The target is a mono/diheme cytochrome c family protein from Cellvibrionaceae, or possibly one domain of it: MKCPAFSLSRRGFFGRCLLGALASLSLNLHAADPANGKTVYQMNCQACHQPAGAGIPGAFPPLADNANLAGNPDYIAQAIVKGVSGPLTVNGKSYNSVMPSMAHISDSDIADLVAYILSDLNGSSDLTLSEANISALR

The starting binder is an antibody Fv: VH: QVQLVQSGAEVKKPGASVKVSCKAFGYTFTSRYVHWVRQAPGQGLEWVGWINLEDDRTRYAQKFQGRVTMTRDTSISTAYMELSRLRSDDTAVYYCARGISEYSNSFASWGQGTMVTVSS VL: DIQMTQSPSSVSASVGDRVTIACQASQYIYDTLNWYQQRPGKAPQLLIYKASNLHSGVPSRFSGSGSGTDFTLTINSLQPEDFATYYCQQNLIAPFTFGGGTKLEIK

The two are predicted to dock like this:
Amino acid sequence: MKCPAFSLSRRGFFGRCLLGALASLSLNLHAADPANGKTVYQMNCQACHQPAGAGIPGAFPPLADNANLAGNPDYIAQAIVKGVSGPLTVNGKSYNSVMPSMAHISDSDIADLVAYILSDLNGSSDLTLSEANISALR
Amino acid sequence: QVQLVQSGAEVKKPGASVKVSCKAFGYTFTSRYVHWVRQAPGQGLEWVGWINLEDDRTRYAQKFQGRVTMTRDTSISTAYMELSRLRSDDTAVYYCARGISEYSNSFASWGQGTMVTVSS
Amino acid sequence: DIQMTQSPSSVSASVGDRVTIACQASQYIYDTLNWYQQRPGKAPQLLIYKASNLHSGVPSRFSGSGSGTDFTLTINSLQPEDFATYYCQQNLIAPFTFGGGTKLEIK
Repeated sequence: MKCPAFSLSRRGFFGRCLLGALASLSLNLHAADPANGKTVYQMNCQACHQPAGAGIPGAFPPLADNANLAGNPDYIAQAIVKGVSGPLTVNGKSYNSVMPSMAHISDSDIADLVAYILSDLNGSSDLTLSEANISALR
Repeated sequence: QVQLVQSGAEVKKPGASVKVSCKAFGYTFTSRYVHWVRQAPGQGLEWVGWINLEDDRTRYAQKFQGRVTMTRDTSISTAYMELSRLRSDDTAVYYCARGISEYSNSFASWGQGTMVTVSS
Repeated sequence: DIQMTQSPSSVSASVGDRVTIACQASQYIYDTLNWYQQRPGKAPQLLIYKASNLHSGVPSRFSGSGSGTDFTLTINSLQPEDFATYYCQQNLIAPFTFGGGTKLEIK
């Protein structure tokens, strides 16, 4: 939606069904597509986090070269599904804005978006979240 | 099949700089990253850093920070690694490597290696 | 930095043997583990990516398994061309560190 934050109270419960959800038939096994992830990023994230995930100091944290994100696919997916609020430090800079939940984005598109953020923006690759893993985080 | 062809062997004195090139040939542009890996004689593999070919962002291993610079020239499909203030323990074969696909960093393509010898 | 520990450092085996090589990461790396083969005087070649996926053109006698921190490369029915040094590598987060290598010698 928009860069303006809105207050949305969320409980950060995750990992509860990771193992069980993976058994949900592999029918949703999805090979991540970072090229589609870039498109998803442009449509849903770029207005705030800027082209190439550059961010805006003090307002929107960078998603590129972000030590909190690199190597942390579950955290990225959780932030997208549930949003983020409260104090946050990224690469030594402080942020205290609300990122609204983007729960409208499909599990398939979130998997691709996570792959894009990890690979192109943070230099990590070959890491894939399944749609079942993402569904379990909702 | 992608081929990576590197510049020839170099002999340098301590304190000098060396610039190794890596030119891509073949049908495929496969990954956004070119990685550099070195191997001292009789030793294992050591990752030096990468350059992102789309936007020139770089990341270097800590021990090379401040002495290595990676660049590219897309008009000739060539990446470069320059290492300055050379020491004898920089003697190694330097490889460039690229991933399986555009976003993968599993190194499916390797250059033939460039021997850099640093001696007085 | 993520440390990658390979064992053994060398192994001697006969044609037809099964050989296993272990690789351990100092922290959780999911399945972001590659295996490379390096023959004497040659550049490394990719064998396995994402812990268990065989790279195109690699013989099926090679296989990889594991996730998290403990990984294994297995060579079934060793062939003469398999004598080489084998390296694991994590590619979760830079620096993309390699194991120390395992030299496989044919008896």

The site centers on a target helix ending in Ser119 to Asn122 and the loop that follows, Gly123 to Leu129. The heavy chain gathers around target Asp120 and Gly123, the light chain covers Ala70, Gly71, Pro73 and Leu127, and both reach Asp126. Numbering is sequential along each chain, not by an antibody scheme. All structures and effects here come from computational prediction, not measurement. Each variant is built on the best design so far, the baseline, and compared with it.

What does light-chain Tyr30Asn/Thr32Tyr/Asn91Tyr do? Tyr30 rests against target Pro73 and Leu127, Thr32 also touches Leu127, and Asn91 hydrogen-bonds to target Asp126. The variant is expected to reduce affinity sharply, and its pose is uncertain. Tyrosines added nearby apparently cannot replace the ring removed, and may crowd the site.

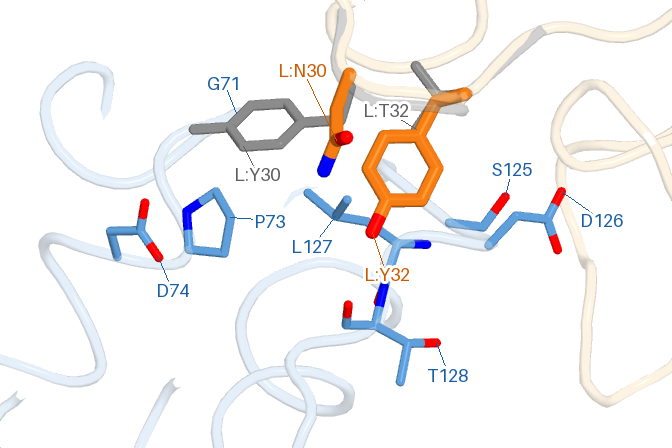
Light-chain Tyr30Asn/Thr32Tyr overlaid on the baseline pose, with old side chains gray, new ones orange, and target residues, including Pro73 and Leu127, blue. Only one of the repeated predictions is pictured each time, with dashes for its possible hydrogen bonds; the description keeps to bonds found in a majority of the models.

How does heavy-chain Arg32Lys fare with light-chain Tyr30Arg/Asn91Asp? Besides revisiting two light-chain positions, this replaces an arginine that forms a salt bridge with target Asp120 near Lys38. The combination is expected to reduce affinity greatly. No reliable pose emerges, but a charged side chain may suit the nonpolar target Pro73 and Leu127 poorly.

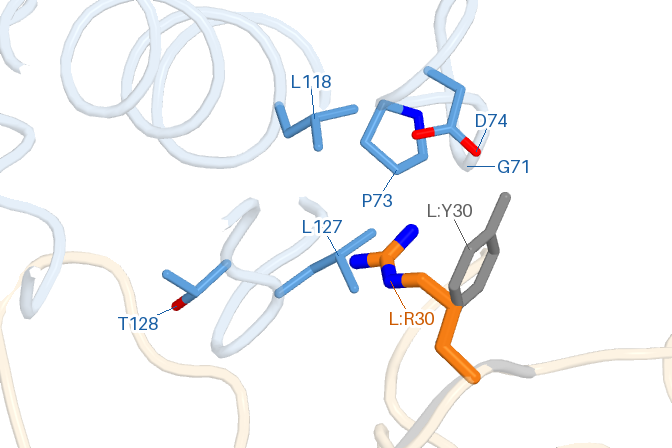
Light-chain Tyr30Arg overlaid on the baseline pose near target Pro73, Asp74 and Leu127.

What about light-chain Tyr30Lys/Asn91Asp, which changes the partners of target Pro73, Leu127 and Asp126? This too is expected to reduce affinity steeply, with no dependable pose. A large loss therefore does not require the heavy-chain mutation.

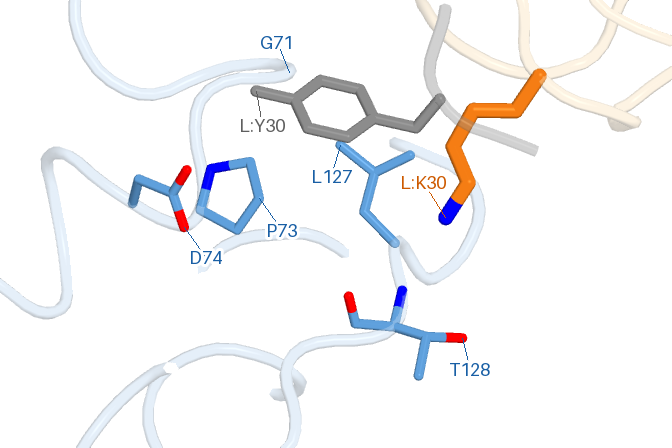
Light-chain Tyr30Lys beside target Pro73, Asp74 and Leu127.

What follows from heavy-chain Arg59Ile with light-chain Phe96Gln? Arg59 only grazes target Asp65, while Phe96 brushes target Gly123 and Ser124. The pair is expected to reduce affinity greatly, and the binder cannot be placed reliably. Such faint contacts do not explain the result.

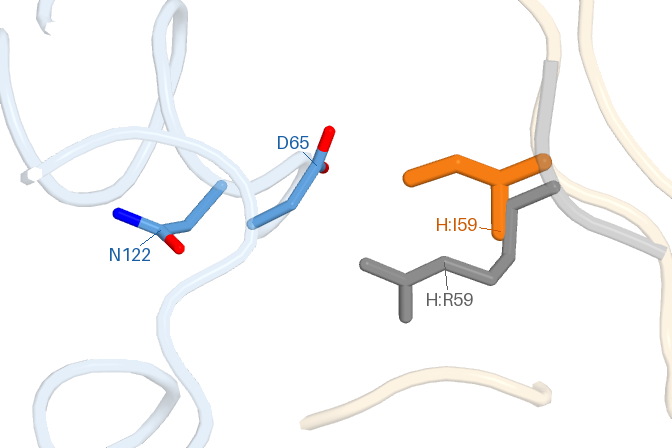
Heavy-chain Arg59Ile overlaid on the baseline pose near target Asp65 and Asn122.

How does the site take heavy-chain Glu54Tyr/Ser104His with light-chain Ile93Thr? Glu54 pairs with target Lys38, Ser104 hydrogen-bonds to target Asp126, and Ile93 touches target Ala70. These mutations are expected to reduce affinity. The pose is unclear, though losing the salt bridge could contribute.

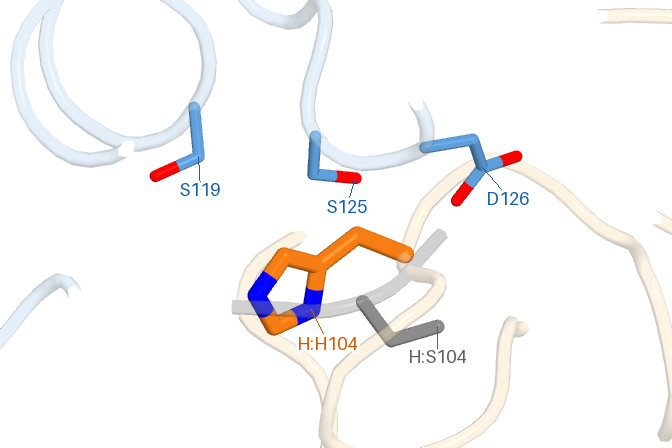
Heavy-chain Ser104His with target Ser119, Ser125 and Asp126.

What happens with heavy-chain Tyr33Asp and light-chain Leu92Asp/Ile93Arg? Tyr33 hydrogen-bonds to the target backbone at Ser119 and Asp120 and covers Gly123, while Leu92 and Ile93 lie against target Gly71 and Ala70. The variant is expected to reduce affinity severely and has no trustworthy pose. Three packing residues become charged, and heavy-chain Asp33 may repel target Asp120.

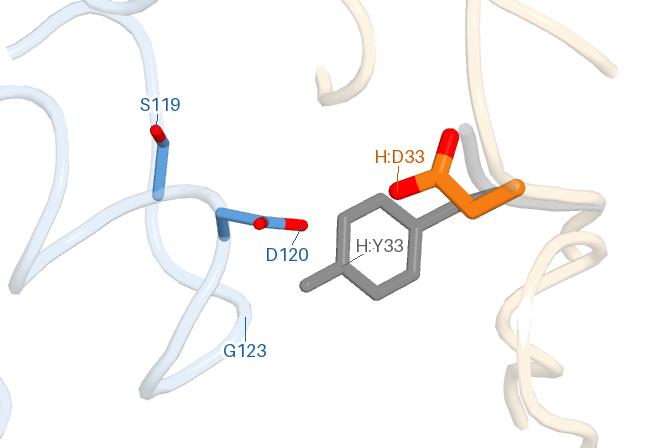
Heavy-chain Tyr33Asp overlaid on the baseline pose near target Ser119, Asp120 and Gly123.

What of heavy-chain Arg32Lys/Tyr103Arg with light-chain Asn91Asp? Arg32 and Asn91 engage target Asp120 and Asp126 respectively, and Tyr103 spans target Pro34, Ala35, Ser119 and Asp120. This set is expected to enhance affinity and becomes the baseline. Heavy-chain Lys32 and Arg103 both form salt bridges with target Asp120, a plausible source of the gain. Light-chain Asp91 makes a backbone-to-backbone hydrogen bond with target Ser125. Its tolerance here points to losing light-chain Tyr30 as the likelier problem in the earlier Asn91Asp variants.

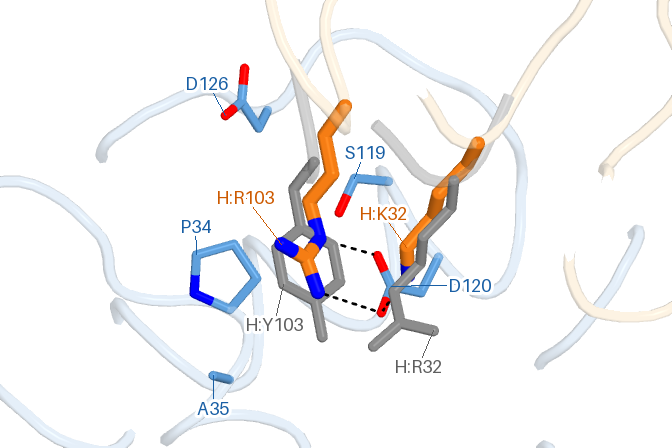
Heavy-chain Arg32Lys/Tyr103Arg with target Pro34, Ser119 and Asp120.

Where does heavy-chain Arg57Phe with light-chain Tyr30His/Phe96Thr lead? Arg57 pairs with target Asp65 and hydrogen-bonds to the backbone of Asp120 and Leu121. Tyr30 now also bonds to target Asp74, and Phe96 skims target Gly123. The mutations are expected to reduce affinity greatly, leaving the pose unresolved. One possible cause is that phenylalanine offers neither arginine's charge nor its hydrogen-bond donors.

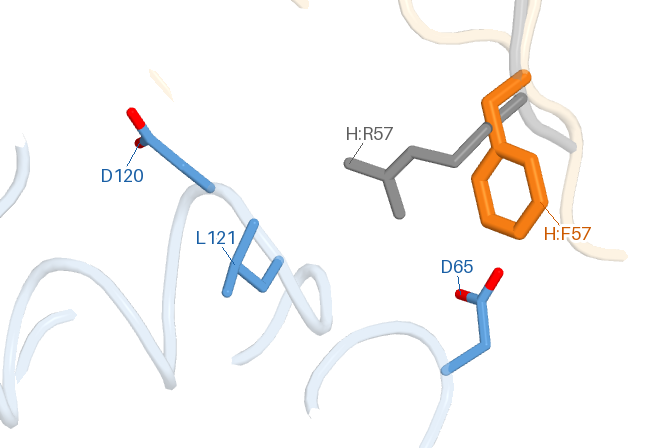
Heavy-chain Arg57Phe overlaid on the baseline pose near target Asp65, Asp120 and Leu121.

What if heavy-chain Lys32Arg/Arg103Tyr joins light-chain Phe96Met? Two salt-bridge partners of target Asp120 revert to their starting identities, and the ring skimming target Gly123 becomes a flexible chain. Expected to enhance affinity greatly, this variant is the new baseline. Heavy-chain Arg32 keeps the salt bridge, Tyr103 covers target Pro34, Ala35, Tyr116 and Asp120, and heavy-chain Arg59 takes over target Asp65 from Arg57. Only light-chain Asn91Asp/Phe96Met now differs from the start. Met96 hardly reaches the target, so it may act indirectly, through how the two chains fit together.

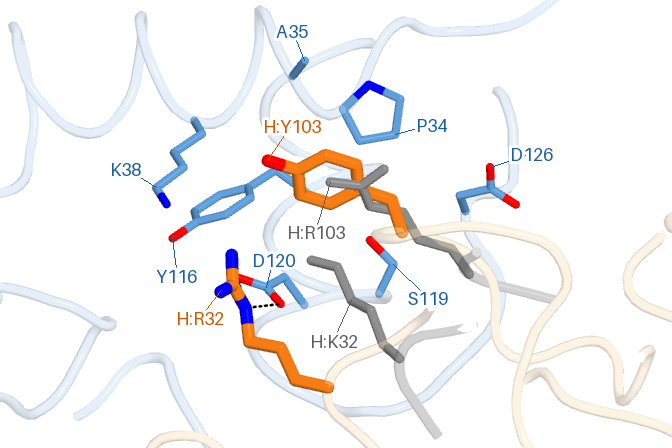
Heavy-chain Lys32Arg/Arg103Tyr with target Pro34, Ala35, Lys38, Tyr116 and Asp120.

How does heavy-chain Tyr33Phe with light-chain Asp31Asn compare? Tyr33 now hydrogen-bonds to the target backbone at Asp120, Asn122 and Gly123, whereas Asp31 just reaches target Leu127. Affinity is expected to stay about the same, so the baseline stands. Phe33 loses those bonds but still lies against target Asp120 and Gly123, and heavy-chain Asn52 and Arg57 gain bonds to Asp120, perhaps compensating.

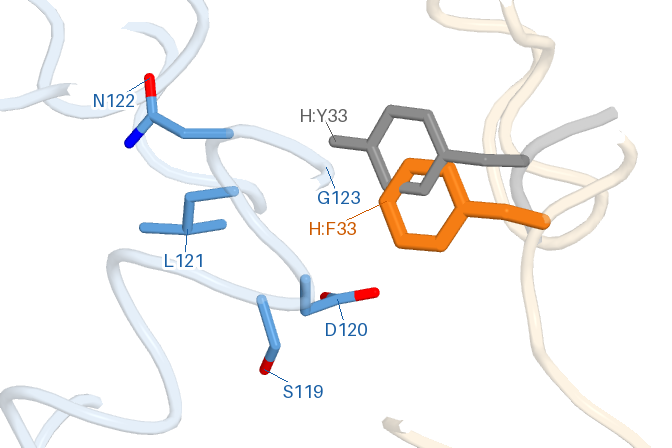
Heavy-chain Tyr33Phe beside target Ser119 to Gly123.

And heavy-chain Tyr33His with light-chain Ile93Ala? This replaces the same tyrosine and trims a side chain touching target Ala70 and Gly71. The pair is expected to enhance affinity, and both mutations enter the baseline. His33 retains the packing and a bond to the backbone of target Asp120, while Ala93 still meets target Ala70. Heavy-chain Trp50 gains contact with target Asn122, and heavy-chain Asn52 and Arg57 add bonds to Asp120. Smaller side chains may let their neighbors settle closer, though neither mutation is tested alone.

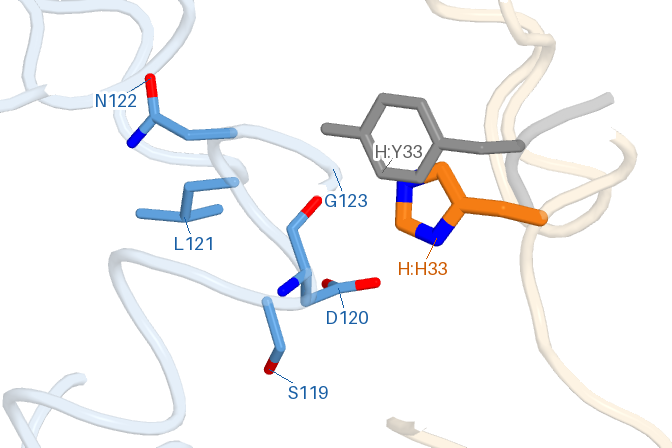
Heavy-chain Tyr33His beside target Ser119 to Gly123.

What comes of light-chain Lys50Asp/Leu92Pro? Lys50 holds target Asp126 through a salt bridge and a bond to its backbone, while Leu92 contacts target Gly71 and Ser124. The variant is expected to reduce affinity sharply. The pose shifts, and although Pro92 makes backbone contacts with the same partners, Asp50 has no stable contact. Repulsion from target Asp126 is a likely contributor.

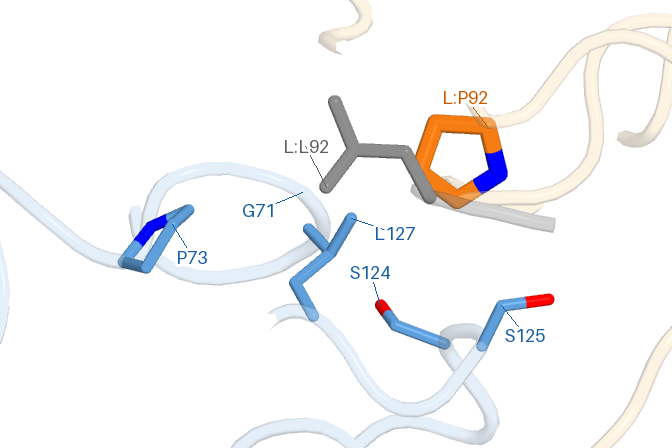
Light-chain Leu92Pro with target Gly71, Pro73 and Ser124.

What is the effect of heavy-chain Arg57Val/Asn105Ser with light-chain Asp91Ser? Arg57 grips target Asp120 and Leu121, Asn105 bonds to the target backbone at Gly123 and Ser124, and Asp91 meets target Ser125. Together they are expected to reduce affinity greatly. Val57 loses touch with the target, and Ser105 gives up Gly123. Both new serines hydrogen-bond to target Asp126, but that seems too little to offset the losses at the helix end.

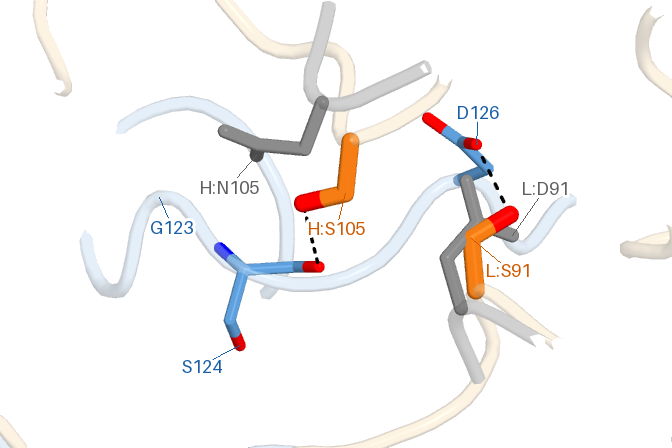
Heavy-chain Asn105Ser and light-chain Asp91Ser near target Gly123, Ser124 and Asp126, with the baseline overlaid on the variant's pose.

How about heavy-chain His33Thr/Trp50Asn with light-chain Tyr30Val? The two heavy-chain rings cover target Asp120, Asn122 and Gly123, and Tyr30 covers target Pro73, Asp74 and Leu127. Removing all three is expected to reduce affinity steeply. No clear pose remains, probably because the smaller side chains cannot supply such broad packing surfaces.

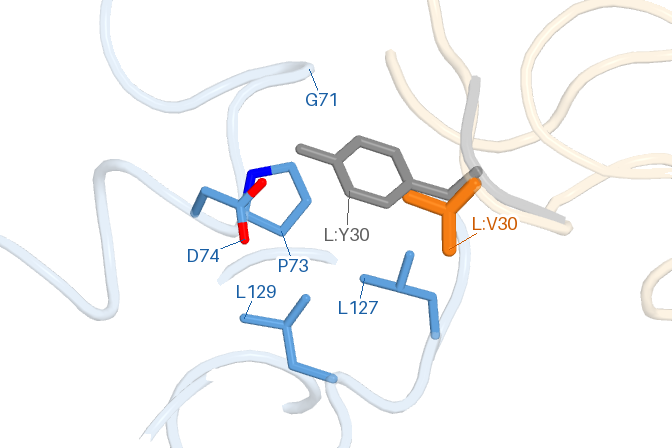
Light-chain Tyr30Val overlaid on the baseline pose near target Pro73, Asp74 and Leu127.

What does heavy-chain Asp55Leu do alongside light-chain Thr32Leu/Ala93Val? Asp55 grazes target Ala52, Thr32 touches target Ser125 and Leu127, and Ala93 meets target Ala70. The variant is expected to reduce affinity. All three new side chains sit against the target, yet heavy-chain His33 and Arg57 lose their bonds to the backbone of target Asp120. Extra bulk at the edges may disturb the center.

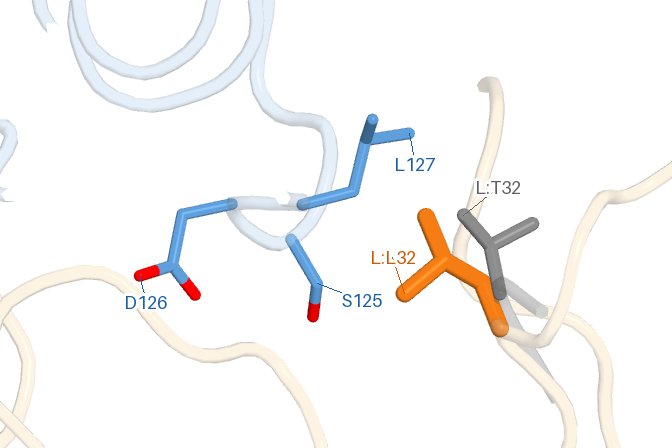
Light-chain Thr32Leu with target Ser125, Asp126 and Leu127.

The best design carries heavy-chain Tyr33His and light-chain Asn91Asp/Ile93Ala/Phe96Met. Its interface is confidently predicted, and these mutations together are expected to enhance affinity greatly over the start.

Its sequence is: VH: QVQLVQSGAEVKKPGASVKVSCKAFGYTFTSRHVHWVRQAPGQGLEWVGWINLEDDRTRYAQKFQGRVTMTRDTSISTAYMELSRLRSDDTAVYYCARGISEYSNSFASWGQGTMVTVSS VL: DIQMTQSPSSVSASVGDRVTIACQASQYIYDTLNWYQQRPGKAPQLLIYKASNLHSGVPSRFSGSGSGTDFTLTINSLQPEDFATYYCQQDLAAPMTFGGGTKLEIK

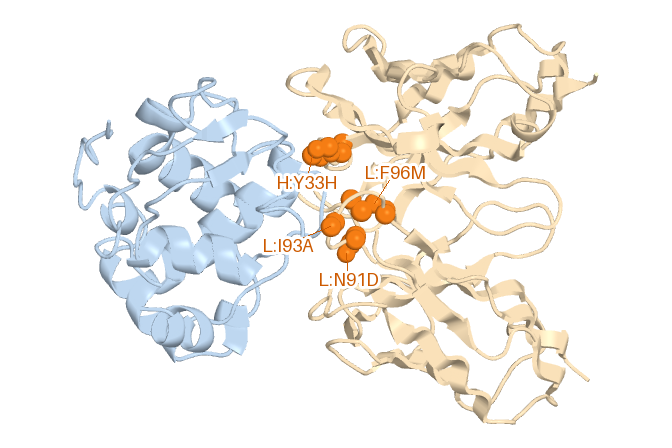
The final complex, with the target pale blue, the binder pale orange, and side chains that differ from the start as orange spheres.

The predictions favor a binder that surrounds target Asp120 with positive charges and hydrogen-bond donors, here heavy-chain Arg32, Asn52 and Arg57. Heavy-chain Arg59 and light-chain Lys50 similarly answer target Asp65 and Asp126, while heavy-chain Asn105 bonds to the loop backbone. Rings supply the packing: heavy-chain His33 and Trp50 over target Gly123, heavy-chain Tyr103 against target Pro34 and Ala35, and light-chain Tyr30 on target Pro73 and Leu127. The favored light chain also has a small residue at 93 and methionine at 96.

Since mutations always came in groups, single-position preferences remain inferences. Still, the predictions argue against replacing light-chain Tyr30 or heavy-chain Arg57, placing acids at heavy-chain 33 or light-chain 50, and adding peripheral bulk at the cost of bonds to target Asp120.